Side-chain changes in a minibinder against a DUF2293 domain-containing protein

The starting design is a helical minibinder of 83 residues, modelled against a DUF2293 domain-containing protein from the Terrabacteria group. Its first and third helices and their adjoining loops lie across largely nonpolar target strands, with charged residues around the rim. All structures and binding outcomes here come from computation, and none has been measured.

Target sequence: MQAVSKLERRVIAAAEQALSHGRQVSPIDVLTGLGWVSHRQVEAWQQGRVPDLESVTAVPADRLTDALEVFQRWVAGRGLSPSEAGYLSATRDRRQLRFTATGRPEQELAFRTHWMPADLPERQRERLTAKQGKAPDLVVVQPLKDFTCAGCGQTGADMLTMEDAGPFCLTCADLDHLVFLPAGNVALTRRAKKHSRLSAVVVRFSRSRRRHERQGLLVEQAAVEQAEQECLSDEDARARRRDRDRERREVADESFQQELAEEIGRLFPACPPARAAAISRHTGARGSGRVGRSAAGRALDPEAVTRAVVASIRHEDTDYDELLMSGVPREEARDRIRTAIDQVLDRWRHPR

Starting design: MEFTPEEREELFRAFMAYGSSHSDETMARIVAERFSDEEQAREALRPLLEFFKEIGVIDEDVPELLEELMALWRRAAEERAAQ

This is the structural model for those sequences.
Amino acid sequence: MQAVSKLERRVIAAAEQALSHGRQVSPIDVLTGLGWVSHRQVEAWQQGRVPDLESVTAVPADRLTDALEVFQRWVAGRGLSPSEAGYLSATRDRRQLRFTATGRPEQELAFRTHWMPADLPERQRERLTAKQGKAPDLVVVQPLKDFTCAGCGQTGADMLTMEDAGPFCLTCADLDHLVFLPAGNVALTRRAKKHSRLSAVVVRFSRSRRRHERQGLLVEQAAVEQAEQECLSDEDARARRRDRDRERREVADESFQQELAEEIGRLFPACPPARAAAISRHTGARGSGRVGRSAAGRALDPEAVTRAVVASIRHEDTDYDELLMSGVPREEARDRIRTAIDQVLDRWRHPR
Amino acid sequence: MEFTPEEREELFRAFMAYGSSHSDETMARIVAERFSDEEQAREALRPLLEFFKEIGVIDEDVPELLEELMALWRRAAEERAAQ
Repeated sequence: MQAVSKLERRVIAAAEQALSHGRQVSPIDVLTGLGWVSHRQVEAWQQGRVPDLESVTAVPADRLTDALEVFQRWVAGRGLSPSEAGYLSATRDRRQLRFTATGRPEQELAFRTHWMPADLPERQRERLTAKQGKAPDLVVVQPLKDFTCAGCGQTGADMLTMEDAGPFCLTCADLDHLVFLPAGNVALTRRAKKHSRLSAVVVRFSRSRRRHERQGLLVEQAAVEQAEQECLSDEDARARRRDRDRERREVADESFQQELAEEIGRLFPACPPARAAAISRHTGARGSGRVGRSAAGRALDPEAVTRAVVASIRHEDTDYDELLMSGVPREEARDRIRTAIDQVLDRWRHPR
Repeated sequence: MEFTPEEREELFRAFMAYGSSHSDETMARIVAERFSDEEQAREALRPLLEFFKEIGVIDEDVPELLEELMALWRRAAEERAAQ
């Protein structure tokens, strides 16, 4: 009981320092100020690489609970205004991040509540609130060389991101639902990022500048469409964009999509034609704007086609996304659904 | 040796961040937090840079890049010692 007064002084000091520095304070600010969790560990948690924040803290759960209670008493005595932050995982399912192993609702709410002076100007309050609980940007690289995916062992992917096991292709990283939006129009890309539930920054190394340069974003298709409507209020500009995009898409995307759908039908004769078409449209949209036959040719290899089909089955025909939502680690979730995927693949391989 | 998977991912993100000079300084700072000995820092960083080049994330002369980062590491290490 009396050890609480030493803990109390440390918690209050960390909270006051965070409030002074950033004009707001959260339980995470206190935990980092105490040295119980590092910024790296918070980022790993925000990116869904661990099941809860407690699992990476340097102290037992009882100490976390004690610190949170001290923080709540300090806040009440300080007269601060609450602001509940979202704390959504930077993963495909955008699940609510969990702070503790037990996940008790009142404790979780306390952890995600930020506190600000009541007298902040409204514009400043809105600016601070918009940043609360956000994970750092995901980064994806267009590599200069072919690489072997550490998740599936295959080559030929045009983008990679770094995972625990090594470089992953977008399919293995569960980012294959995102489409590439090239840089160039700042308002468009900013709005698309704002509307997308999940996004990533795409970079490529420039030999001449000796640094990575932003190529654009990976964002959800719906977010691109929404952003285009908002940016292109001029009817003439909308018409020209639609005509240009339709014409370019019809020439490149339809040809590739038709070839891919035909290959799916050849490898999986019992796959419903509507399903093969959907897989082909999704895969083709991701490849929009690529130049060169070798990448497109590898996408039509039987192994690459099978991987695209498996990815679709995983998300559409299994409980995979539900397992991720409930906090099951990706590797375990993929193991649990393996039999279901195999059953669908076997059904589709055999003629009707 | 010698970086954890979490450190490697953070260093990857720092190195890929916008603007190479900011990313180089951030990368050097993270390494200085991990290694207080210059030779240990160099030997941990070398294979990471070689790996990044092998997978096509960078295309630089690794010995040259390493010495540039070690110069930044020394500055970061001195700043930490002064605090």

Binder residues F12, M16, F51 and V57 cover a patch formed by target V139, V141, L160 and M162. Around it, binder E10 and E33 pair with target R40, while binder D59 and E60 pair with target R207 and R210. Each mutant is made from, and compared with, the best design so far, called the parent.

Binder R8 hydrogen-bonds to the backbone of target D164, and binder G19 grazes target R211 and H212. How does the R8W, G19E mutant fare against the parent?

Prediction: It fares worse, and its placement is uncertain. Either added bulk or altered charge could be responsible, and the two substitutions cannot be separated.

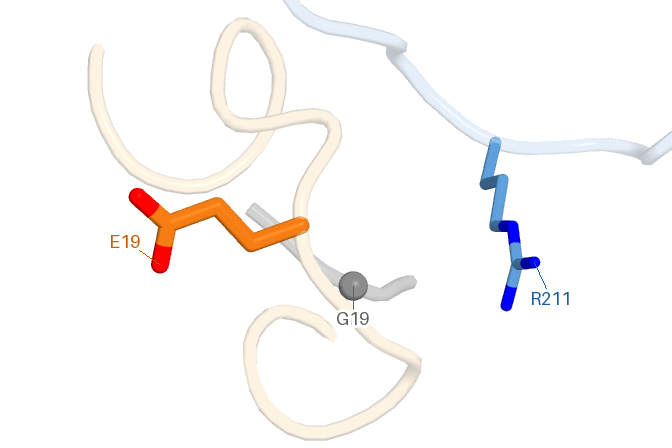
G19E laid onto the parent's pose near target R211, with the old residue gray, the new one orange and the target's residues blue. Only one of the repeated predictions is pictured each time, with dashes for its possible hydrogen bonds; only those that persist from model to model count as bonds in the text.

Binder V57, in a loop, rests on target L160 and hydrogen-bonds through its backbone to target H212. True or false: V57M changes binding very little.

Prediction: False; modelled binding deteriorates. No reliable pose emerges, but the longer methionine may fit poorly where compact valine sits.

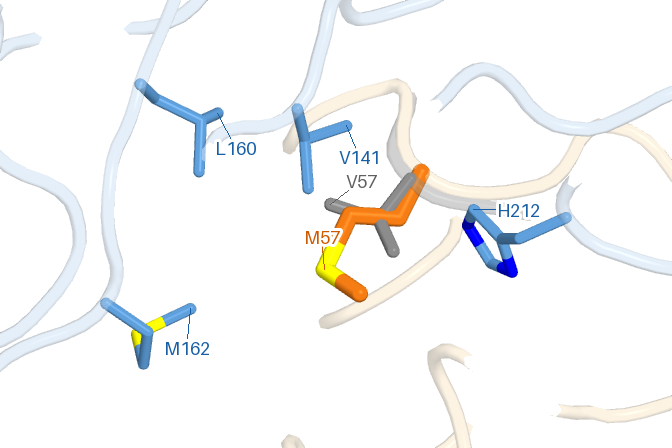
V57M among target V141, L160, M162 and H212.

M16, on the binder's first helix, lies against target V139, V141 and H212. How does M16Q bind compared with the parent?

Prediction: It is expected to bind more weakly. Its contacts are unresolved, though a polar amide probably suits the target's valines poorly.

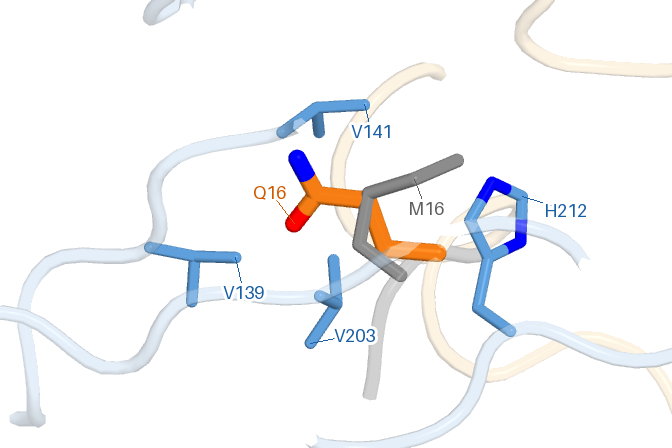
M16Q beside target V139, V141, V203 and H212.

E54, on the binder's third helix, only brushes target K145. How does E54Y fare?

Prediction: It fares worse, with no dependable placement. So light a contact explains little, although attraction to the lysine may be lost.

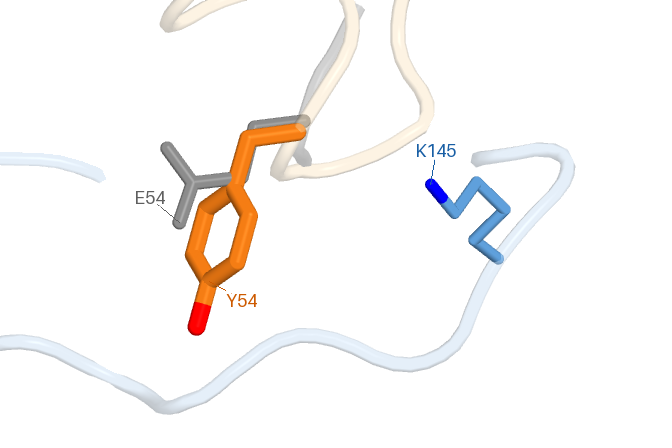
E54Y overlaid on the parent's pose near target K145.

Binder loop residue G56 shares a backbone-to-backbone hydrogen bond with target L144. True or false: G56I makes little difference to binding.

Prediction: False; computed binding weakens. The new geometry is unclear, but branched isoleucine may resist a backbone shape that glycine adopts easily.

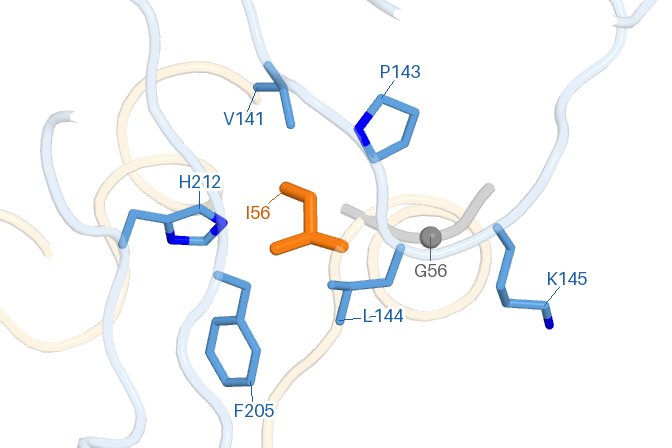
G56I laid onto the parent's pose, with target P143, L144, K145 and F205.

G56M puts an unbranched side chain at that same contact with target L144. How does this mutant bind?

Prediction: It is modelled as binding more weakly than the parent, again without a settled pose. Branching alone therefore seems not to be the problem, and the loop may need glycine's smallness or flexibility.

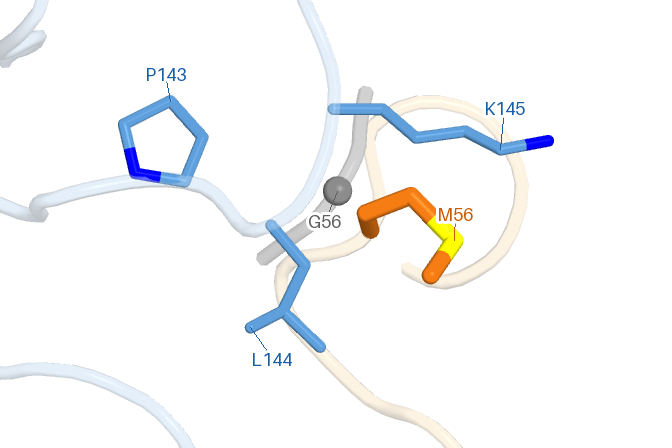
G56M next to target P143, L144 and K145.

E68, on the binder's fourth helix, forms a salt bridge with target R210. How does E68W fare against the parent?

Prediction: It fares about equally and is not carried forward. The tryptophan cannot be placed reliably. The bridge may be dispensable because binder E60 also pairs with that arginine.

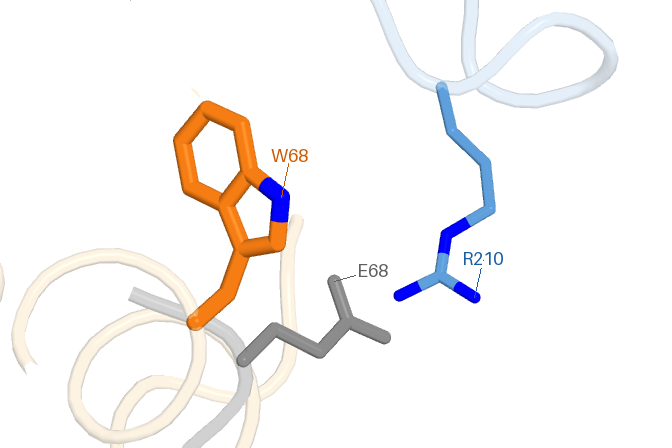
E68W near target R210.

Binder F51 touches target M162 and P167, while binder V57 meets target L160 and H212. True or false: F51L with V57T leaves binding much the same.

Prediction: False; predicted binding deteriorates, and the arrangement is uncertain. Removing a ring or adding a hydroxyl could each spoil nonpolar packing, so neither takes the blame alone.

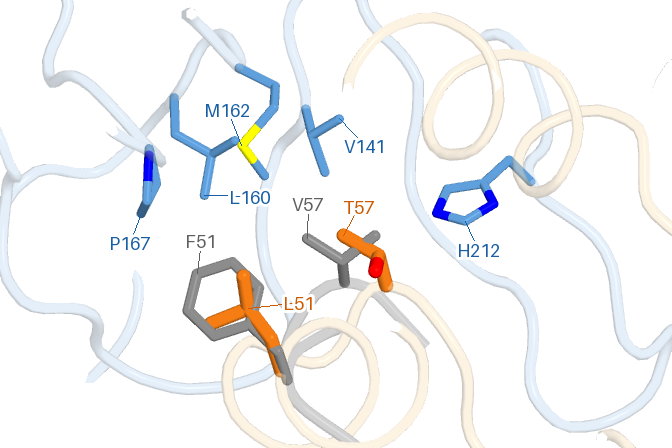
F51L and V57T with target L160, M162, P167 and H212.

R8M replaces the binder arginine that bonds to the backbone of target D164. How does it bind relative to the parent?

Prediction: Weaker binding is expected. There is no trustworthy pose, but a nonpolar side chain may be ill suited beside this acidic target loop.

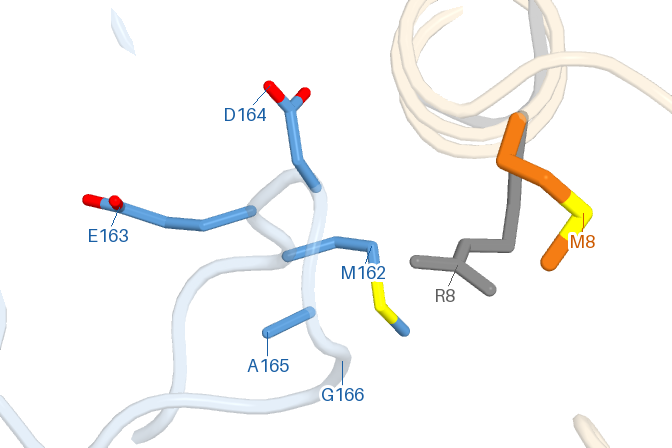
R8M beside target M162, E163 and D164.

I55, on the binder's third helix, leans on target P167. Briefly, how does I55Y fare?

Prediction: It fares worse. Where the tyrosine settles is unclear, and its ring may be too large for this spot.

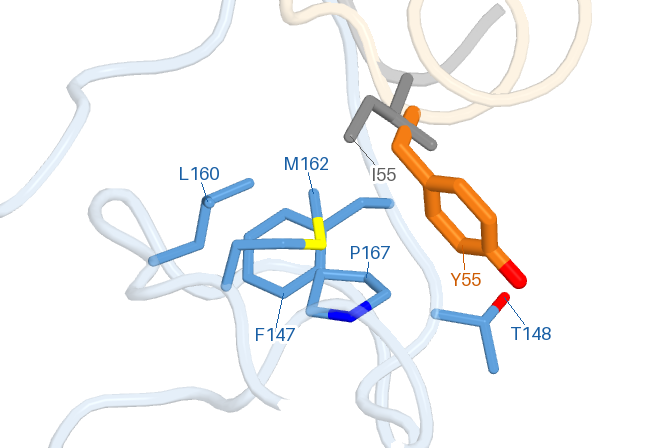
I55Y with target F147, L160, M162 and P167.

Binder E10 makes a salt bridge with target R40, and binder F12 sits on target V141, L160 and M162. True or false: E10Y with F12Y hardly alters binding.

Prediction: False; modelled binding declines, with no clear pose. The pair removes a charge partner and brings a hydroxyl to a nonpolar patch, and either could be costly.

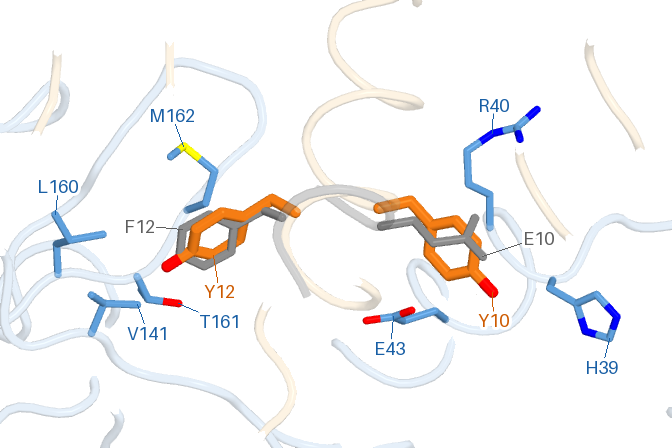
E10Y and F12Y with target R40, V141, L160 and M162.

M16V shortens the binder side chain that touches target V139, V141 and H212. How does it bind compared with the parent?

Prediction: It is computed to bind far more tightly and becomes the parent. Valine touches the same target residues, so the contacts alone do not explain the gain. A compact, less flexible side chain may seat better while staying nonpolar, as glutamine does not.

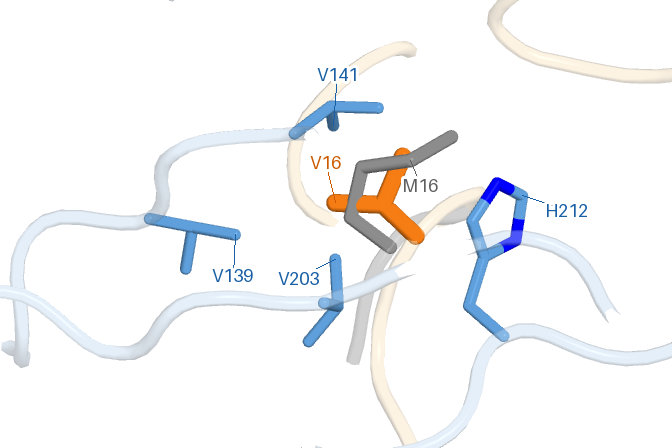
M16V beside target V139, V141, V203 and H212.

F12Y, now alone, adds a hydroxyl to the binder ring lying on target V141, L160 and M162. How does it fare against the new parent?

Prediction: It fares worse. The ring keeps those neighbours and binder E9 gains packing against target R49, but binder K53 loses a backbone hydrogen bond to target K145. The hydroxyl is probably unfavorable in such nonpolar surroundings.

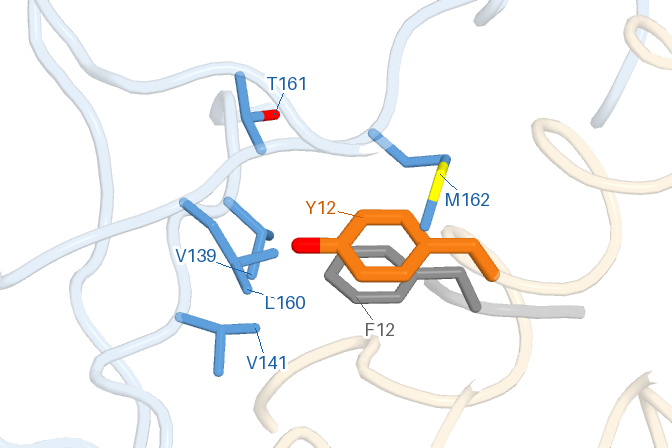
F12Y against target V141, L160 and M162.

Binder E9 pairs with target R49, touches target M162 and E163, and bonds to the backbone of target D164 despite their like charges. Binder Y18 lies on target V201, V203, E213 and R214. True or false: E9R with Y18P changes binding very little.

Prediction: False; predicted binding improves, and both substitutions join the parent. Binder R9 trades the backbone bond for a salt bridge with target D164 and touches target M162, E163 and the like-charged R49. Binder P18 rests on target V203 and R214. Binder R13 gains a hydrogen bond to the backbone of target D137, while binder V16 loses touch with target V139. Better charge matching or a stiffer loop may help, but neither is tested alone.

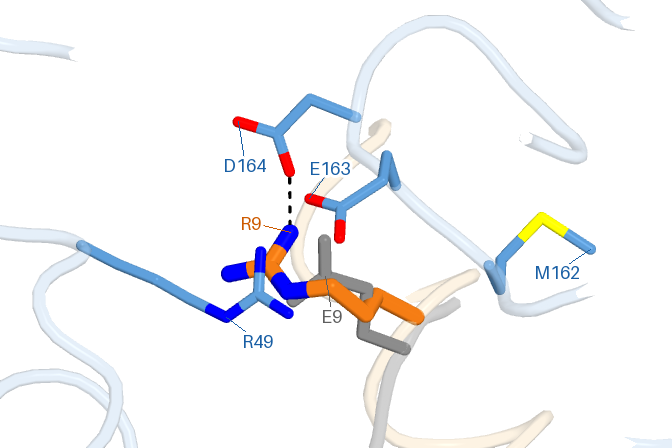
E9R among target R49, M162, E163 and D164.

Binder E6 scarcely reaches target D164, whose backbone bonds to binder R8. How does the E6I, R8Q mutant bind?

Prediction: It is expected to bind about as the parent does and is not kept. Binder I6 makes no lasting contact, and binder Q8 just skims target M162. The hydrogen bond thus seems dispensable in this mutant, perhaps because glutamine, unlike methionine, keeps the position polar.

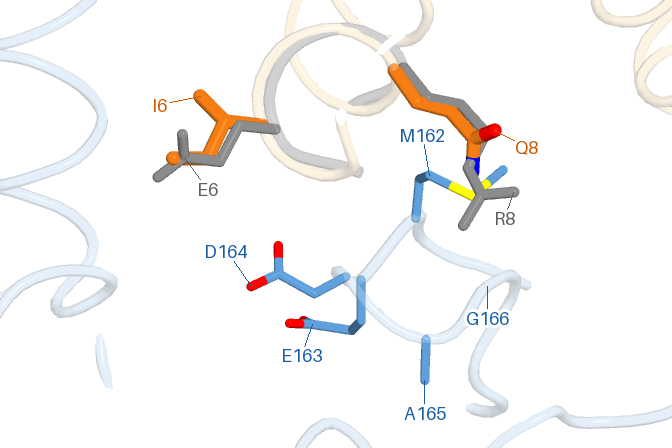
E6I and R8Q near target M162, E163 and D164.

Binder F12 covers target V141, L160 and M162, while binder E54 lightly touches target K145 and D146. How does F12R with E54H fare?

Prediction: It fares far worse, and its position on the target is unresolved. Burying a charge in the nonpolar patch is a plausible cause, though E54H may contribute.

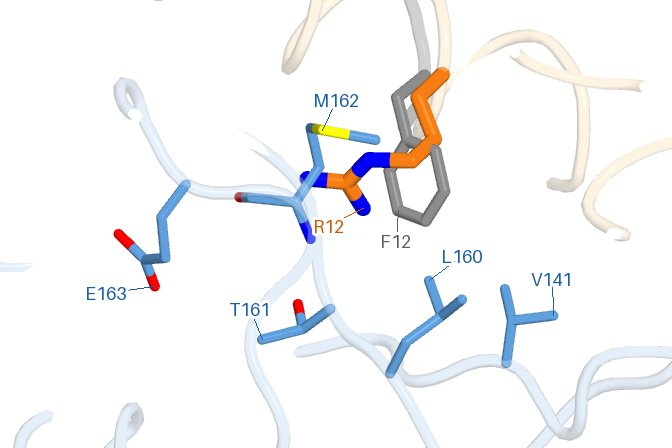
F12R overlaid on the parent's pose, with target V141, L160 and M162.

F15, on the binder's first helix, lies against target H212. True or false: F15K has little effect on binding.

Prediction: False; computed binding improves, and the substitution is kept. Binder K15 makes a backbone hydrogen bond with target H212. Binder R13 and P18 now reach target V139, and P18 also meets target V201, while binder I58 leaves target F205. Removing the ring may let the neighbouring loop settle closer to the strands.

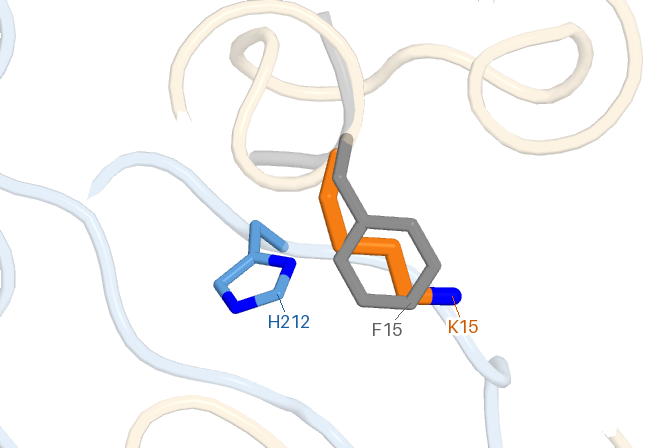
F15K beside target H212.

The best design overall carries E9R, F15K, M16V and Y18P. It is predicted to bind far better than the starting design, with a confidently modelled interface.

Final design: MEFTPEERRELFRAKVAPGSSHSDETMARIVAERFSDEEQAREALRPLLEFFKEIGVIDEDVPELLEELMALWRRAAEERAAQ

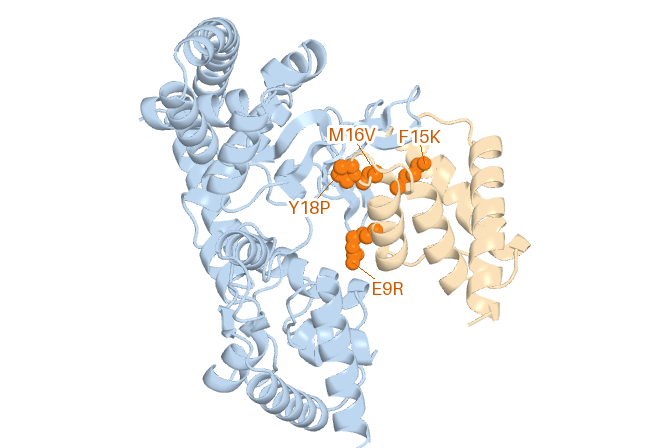
The whole final complex, with the target pale blue, the binder pale orange and the side chains that differ from the start as orange spheres.

What does this target want from a binder? The predictions favor a nonpolar centre, with phenylalanine at binder position 12 over target V141, L160 and M162, and compact valine at binder position 16. Binder F51, I55 and V57 extend that surface, and glycine at binder position 56 holds a backbone bond to target L144. Toward the rim, they favor lysine over phenylalanine at binder position 15, the combination of arginine at 9 and proline at 18, and probably a polar residue at 8. Acidic binder residues remain opposite target R40, R207 and R210, although binder E68 appears replaceable.

On the binder, the predictions argue against a hydroxyl, and probably a charge, at position 12, a polar amide at 16, tyrosine at 54 or 55, and larger side chains at 56 or 57.